The target is the serine/threonine-protein kinase ULK2, and the binder is a nanobody, numbered sequentially along its chain. All structures and outcomes here come from a structure prediction model, and real binding may differ.

Target sequence: MEVVGDFEYSKRDLVGHGAFAVVFRGRHRQKTDWEVAIKSINKKNLSKSQILLGKEIKILKELQHENIVALYDVQELPNSVFLVMEYCNGGDLADYLQAKGTLSEDTIRVFLHQIAAAMWILHSKGIIRRDLKPQNILLSYANHRKSTGSDIRIKIGVIYVKCE

Starting nanobody: QVQLVESGGGLVQAGGSLRLSCAASGSSISGLVVGWYRQAPGKQREVVATSYLSGETFYADSVKGRFTISRDNDKNTVDLQMNNLKPEDTADYYCRARKFSSASSVYSYWGQGTQVTVSS

The predicted pose of the binder on its target:
């Protein structure tokens, strides 16, 4: 187990990666049923991404919204910066759409309302999302019991804008 | 930088209540991970309660349901309401704050502590 402050993860629990970061599923070390996402950012890439990372952290550390992935903690280790974030247990919207095929009109309305709410609050905080797509939209089941799509909460992370 | 001053400690009968307060200066508490720790004589310092960014909280099992951590943004304080106190809650209580500046720098700050004694 790798230790990140009050949290821990296994390197085998990789749940995502990108150009600047890898994401692990982790947990609180003393409340082990509290799952988190731990985003690990390699410091040798920080100079290329430092402005965008700083903006992400600044916005997230004070923002509380049901459709935005929560930030719990930030930790610095010798080679990495870690963001400890809300774990979304439903995967991404792209996988959900592929698995379901056809969504009911009610489910579409609930999803679009939540996406719009998240986009509005991010925009009001000065965050511009150029690449919002189903692969970047996460899902969380707030209830352990299965139900309609209205039991699924949309979660949008603050994904920094790529310049290419 | 961030300076922390605890208050509210004292002597209380078992079953009683106390409210500890930690006044922060040098930074707003809304951007900090804040918490309360305690150390009984001859024991290691242990976490009591933590308030993470976005408002999520952790409580040690020994205090869960009896203690409540809260923030007061107007007073820039972090409080610990302690109810149904027990003799085993006797300890020095410390406030801790962690602040990150820029993208990668994280700093840790401790208060001087306040003593809580719970008599039977």
């Amino acid at each position: 187990m790798e230790v990140v402050g009050d949290f821990e993860y296994s390197k085998r629990d990789l749940v995502g990666h990108g150009a600047f970061a890898v994401v692990f599923r982790g947990r609180h070390r003393q409340k082990t049923d509290w799952e988190v996402a731990i985003k690990s950012i390699n410091k040798k890439n920080l100079s290329k991404s430092q402005i965008l990372l700083g903006k992400e952290i600044k916005i997230l550390k004070e923002l509380q919204h049901e459709n935005i992935v929560a930030l719990y903690d930030v930790q610095e280790l010798p080679n990495s910066v870690f963001l400890v974030m809300e774990y979304c247990n439903g995967g991404d919207l792209a996988d959900y759409l592929q698995a379901k095929g056809t969504l009911s009109e009610d489910t579409i309305r609930v999803f679009l309302h939540q996406i719009a709410a998240a986009m509005w609050i991010l925009h009001s905080k000065g965050i511009i999302r150029r690449d919002l797509k189903p692969q970047n939209i996460l899902l969380s089941y707030a209830n352990h019991r299965k139900s309609t799509g209205s039991d699924i909460r949309i979660k949008i992370g603050v994904i920094y804008v790529k310049c290419e | 930088q961030v300076q922390l001053v605890e208050s509210g400690g004292g002597l209380v009968q078992a079953g009683g209540s106390l409210r500890l307060s930690c006044a922060a200066s040098g930074s707003s508490i809304s951007g900090l991970v804040v918490g309360w720790y305690r150390q009984a004589p001859g024991k290691q310092r242990e976490v009591v309660a933590t308030s993470y960014l976005s408002g999520e909280t952790f409580y040690a099992d020994s205090v869960k349901g009896r203690f409540t951590i809260s923030r007061d943004n107007d007073k820039n304080t972090v409080d610990l309401q302690m109810n149904n106190l027990k003799p085993e809650d006797t300890a020095d209580y410390y406030c801790r704050a962690r602040k990150f500046s820029s993208a990668s720098s994280v700093y840790s700050y401790w208060g001087q502590g306040t003593q809580v004694t719970v008599s039977s």

The nanobody's CDR2 lies against target strand residues F7, H28 and Y72 and nearby loops. CDR3 sits around target D73 and V74, while CDR1 reaches the helix carrying target E62. Each step alters the template, meaning the best design so far, and is judged against it.

Problem 1. Binder G31, in CDR1, only grazes target K61. What does G31R do?

Solution. Predicted binding is much weaker. Arginine makes no better contact with K61, and its bulk and positive charge may be unwelcome beside a lysine.

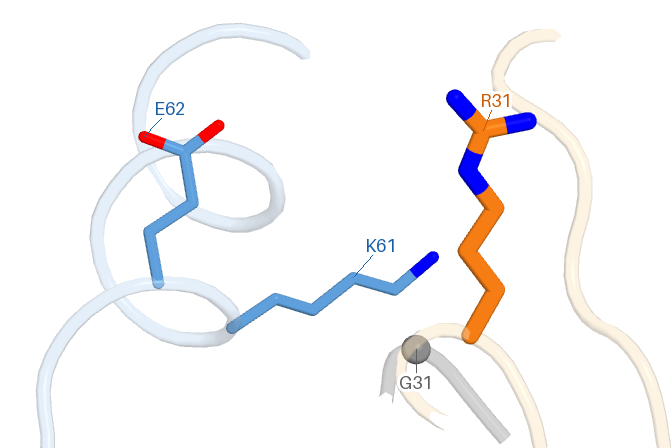
G31R near target K61 and E62, with the old side chain gray, the new one orange and target residues blue. The close-ups each come from a single predicted structure, whose polar contacts are dashed; only those that persist from model to model count as bonds in the text.

Problem 2. In CDR2, Y52 hydrogen-bonds to target D6 and H28 and rests against D6, F7, W34 and Y72. Binder T50 and G55 brush target D6 and Q64, respectively. How does T50D+Y52L+G55E fare?

Solution. It is expected to hurt badly, and the model cannot place the binder reliably. Losing the tyrosine or adding acid near D6 could each contribute.

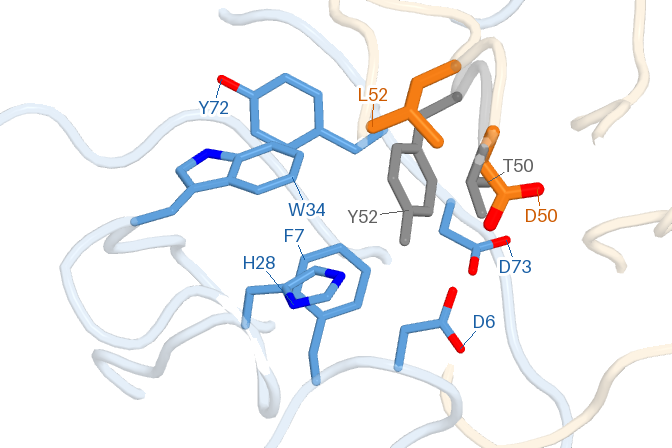
Y52L and T50D overlaid on the template's pose, near target D6, H28 and W34.

Problem 3. R98, in CDR3, forms a salt bridge with target D73 and a hydrogen bond to the V74 backbone. What follows from R98M?

Solution. The variant is predicted to bind far more weakly, with no dependable pose. Methionine is long but neutral, so the missing charge and hydrogen-bond donors are the likely cause.

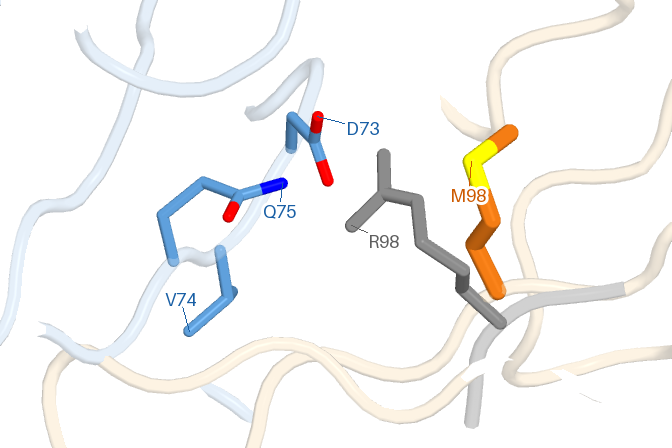
R98M on the template's pose, beside target D73, V74 and Q75.

Problem 4. The backbone of CDR2's S54 hydrogen-bonds to target Q64, and its hydroxyl to the L71 backbone. What is the effect of S54L?

Solution. This change is expected to reduce affinity sharply, and placement becomes uncertain. Leucine lacks the hydroxyl and probably crowds the target loops.

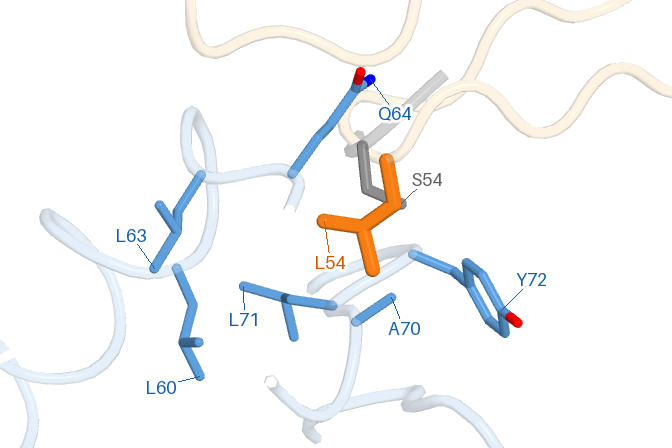
S54L on the template's pose, near target L63, Q64 and L71.

Problem 5. F100, in CDR3, leans on target I57 and V74. How does F100V compare?

Solution. Predicted binding is far weaker, and no clear arrangement emerges. Valine is also hydrophobic but is probably too short to span helix residue I57 and strand residue V74.

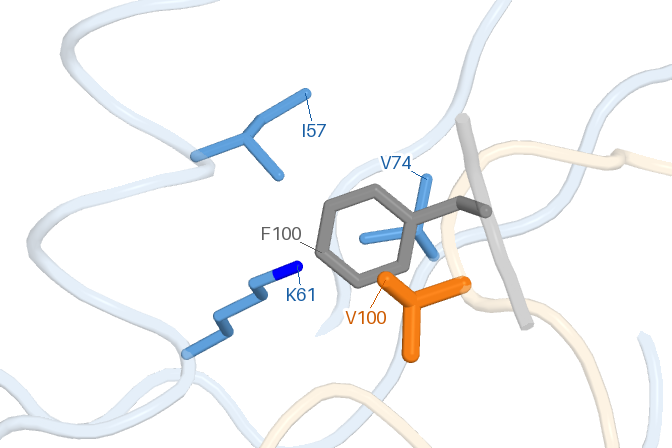
F100V on the template's pose, with target I57, K61 and V74.

Problem 6. S104, in CDR3, lightly touches target L46, E76 and V81. What happens with S104R?

Solution. It is expected to hurt. Arginine only skims target Q50 and E76, forming no salt bridge. A charged group may suit the nonpolar L46 and V81 poorly.

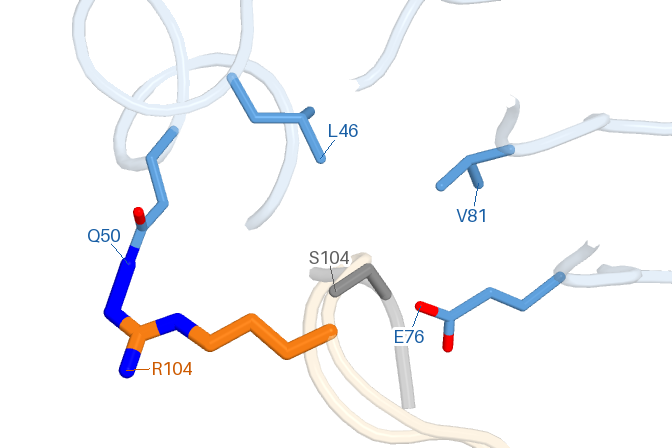
S104R among target L46, Q50, E76 and V81.

Problem 7. CDR1's S30 hydrogen-bonds to target E62, R98 pairs with target D73, and CDR3's S105 grazes target E76. What about S30L+R98I+S105T?

Solution. The model settles on no pose, and predicted binding is much weaker. Two polar contacts lose their donors, though the changes cannot be judged separately.

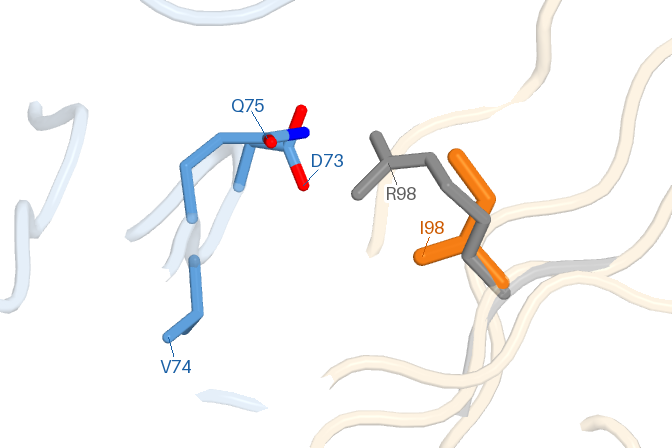
R98I on the template's pose, facing target D73, V74 and Q75.

Problem 8. Binder L53, in CDR2, nestles against target K61, L71 and Y72 and shares a backbone hydrogen bond with Y72. R98 holds target D73, and S105 skims target E76. What does L53Q+R98K+S105P do?

Solution. Together they are expected to reduce affinity greatly, leaving the pose unresolved. Lysine keeps the charge, but glutamine may pack less well than leucine and proline may distort CDR3. No single cause is isolated.

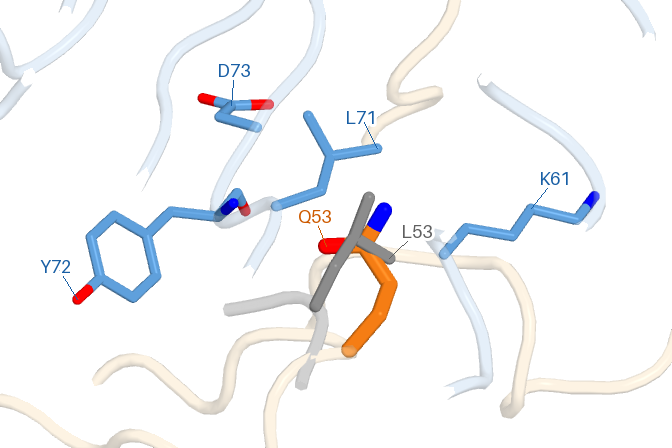
L53Q on the template's pose, against target K61, L71 and Y72.

Problem 9. Y52 bonds to target D6 and H28 and lies against F7, W34 and Y72. What does Y52L do alone?

Solution. It is expected to hurt severely, with no trustworthy pose. This change could by itself account for step 2, probably because leucine offers neither ring nor hydroxyl.

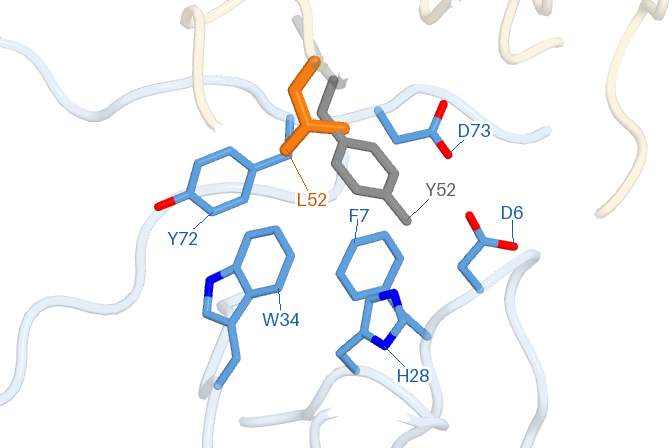
Y52L on the template's pose, amid target D6, F7, H28, W34 and Y72.

Problem 10. Y52 sits among those same target residues, G55 brushes target Q64, and CDR2's E56 lies against target W34 and Y72. How does Y52W+G55R+E56S fare?

Solution. Predicted binding is far weaker and the placement unreliable. Tryptophan is aromatic but larger and lacks the hydroxyl, while serine has little surface for packing. Any of the three changes may be responsible.

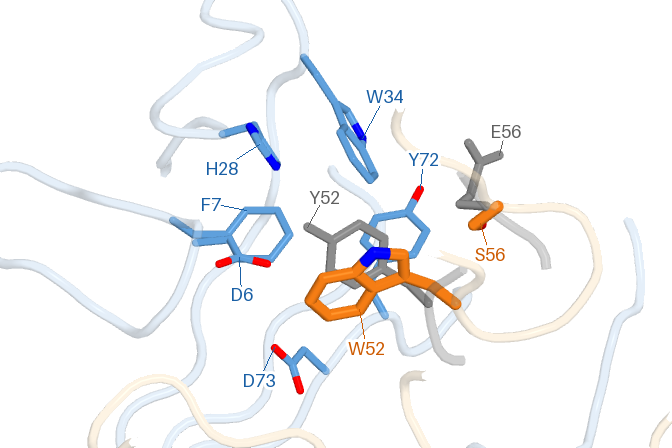
Y52W and E56S on the template's pose, near target H28, W34 and Y72.

Problem 11. S104 has only faint contact with target L46, E76 and V81. What follows from S104L?

Solution. The variant is predicted to bind more tightly and becomes the template. Leucine packs against target L46, Q50 and L53, likely covering nonpolar surface that serine leaves open and arginine suits poorly. Elsewhere, binder S54 gains contact with target Y72 and loses its bond to the L71 backbone.

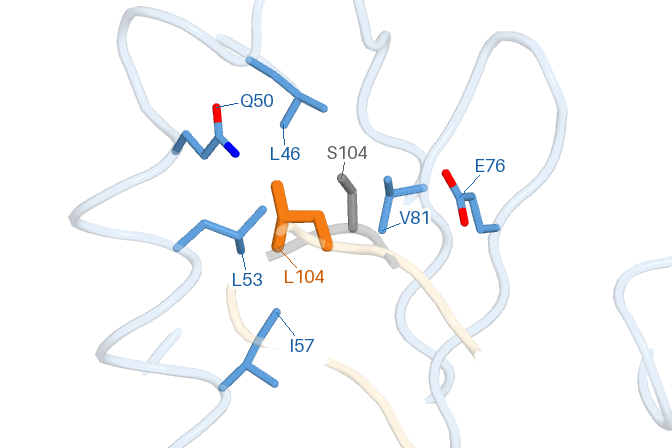
S104L among target L46, Q50, L53 and V81.

Problem 12. In this template, Y52 still bonds to target D6 and H28, R98 forms salt bridges with target D6 and D73, and L104 rests on target L46, Q50 and L53. What does Y52N+R98Y+L104R do?

Solution. It is expected to reduce affinity steeply, and no firm pose results. A ring, a charge and a nonpolar contact are removed together, and each probably matters.

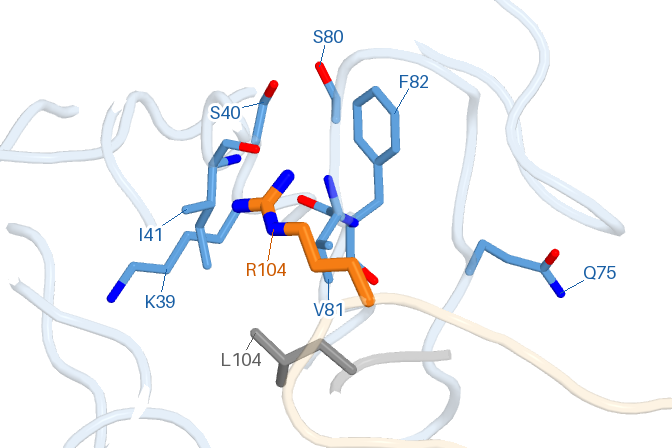
L104R on the template's pose, near target I41, Q75 and V81.

Problem 13. Y52 lies against target F7, H28, W34 and Y72, CDR2's F58 against target H28, Q30 and K31, and L104 against target L46, Q50 and L53. What about Y52V+F58I+L104T?

Solution. Predicted binding is much weaker, with the binder's position in doubt. All three side chains shrink, presumably leaving gaps, but their shares are unknown.

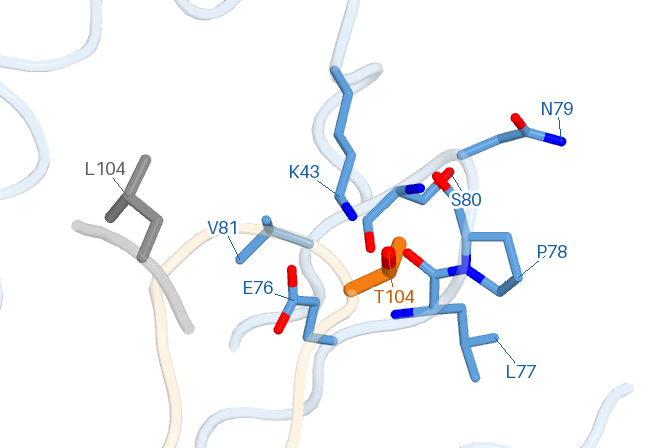
L104T on the template's pose, near target E76, P78 and V81.

Problem 14. Y52 bonds to target D6 and H28 and also touches F7, W34, Y72 and D73. How does Y52I compare?

Solution. This variant is predicted to bind far more weakly and has no credible pose. As with leucine, hydrophobicity alone seems unable to replace tyrosine's flat ring and hydroxyl.

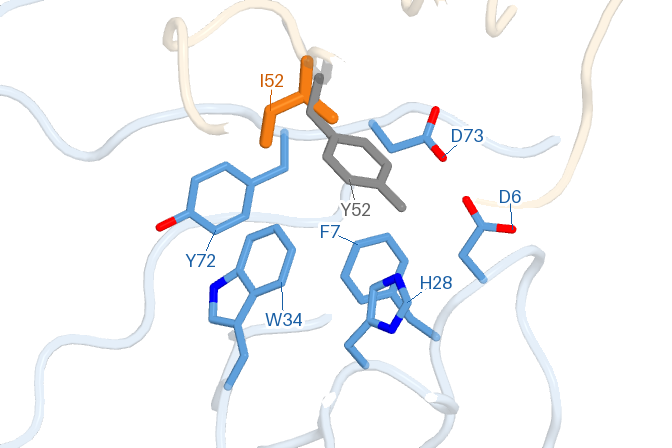
Y52I on the template's pose, amid target D6, F7, H28, W34 and Y72.

Problem 15. Binder L53 contacts target K61, L71 and Y72, E56 contacts target W34 and Y72, and L104 contacts target L46, Q50 and L53. What happens with L53E+E56T+L104P?

Solution. The combination is expected to hurt greatly, and the pose is undetermined. Glutamate puts charge in a largely nonpolar spot and proline may bend CDR3, though neither is tested alone.

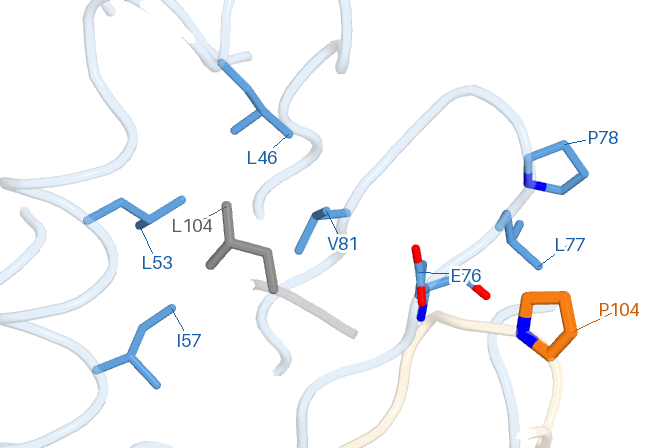
L104P on the template's pose, near target L46, L53 and V81.

Problem 16. G31 just reaches target K61. What is the effect of G31S?

Solution. It is expected to enhance affinity, and the template now carries G31S and S104L. Serine touches target K61 and E62 only lightly, so contacts explain little. It may steady CDR1 without arginine's bulk or charge.

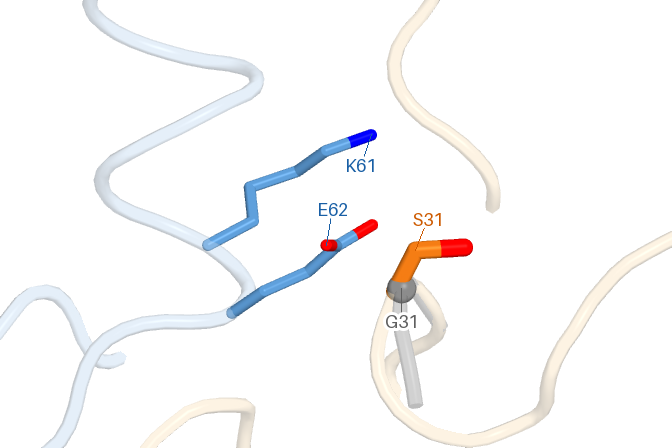
G31S beside target K61 and E62.

Problem 17. E56 lies against target W34 and Y72, and CDR3's K99 has no lasting target contact. V106, also in CDR3, rests on target V74, Q75 and E76, with a backbone hydrogen bond to E76. What does E56K+K99E+V106T do?

Solution. Predicted binding is stronger, and all three changes are kept. K56 still lies against W34 and Y72, E99 makes no steady contact, and T106 gives up valine's packing but hydrogen-bonds to the E76 backbone. Binder F100 gains packing on target V81 and loses it on K61, while Y52 loses its packing on D73. The threonine hydroxyl may suit this strand, but no change can be credited alone.

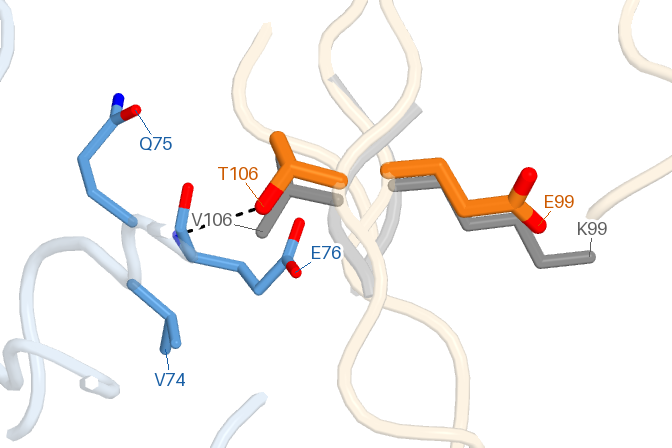
V106T and K99E, with target V74, Q75 and E76.

The best design overall is G31S+E56K+K99E+S104L+V106T. It is predicted to bind far more tightly than the start, with a confidently modelled interface.

Final nanobody: QVQLVESGGGLVQAGGSLRLSCAASGSSISSLVVGWYRQAPGKQREVVATSYLSGKTFYADSVKGRFTISRDNDKNTVDLQMNNLKPEDTADYYCRAREFSSALSTYSYWGQGTQVTVSS

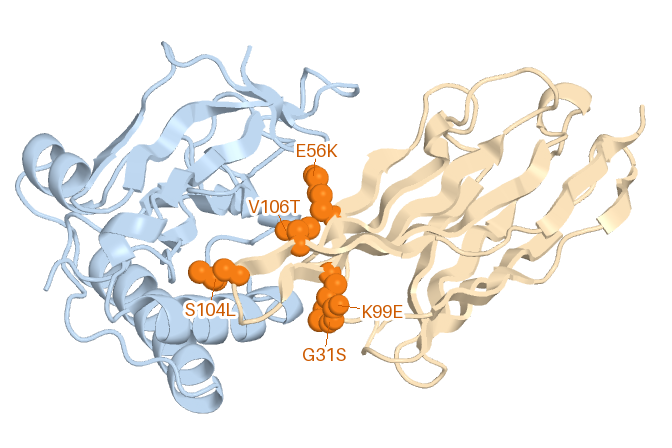
The final complex, with the target pale blue, the binder pale orange and side chains that differ from the start as orange spheres.

For this target, the predictions favor tyrosine at binder position 52, bonding to target D6 and H28 amid aromatic residues, and arginine at 98, pairing with target D6 and D73. They favor a large hydrophobic ring at 100, across target I57, V74 and V81, and leucine at 104, which ends up against target Q50 and V81. Small serines suit 31 and 54, close to the target's helix and loops. Binder S30, L53 and F58 also carry contacts, but are changed only in combinations, just as K56, E99 and T106 are supported only as a set. The predictions argue against aliphatic residues at 52, losing the charge at 98, shrinking 100, bulk at 54, and arginine at 31 or 104.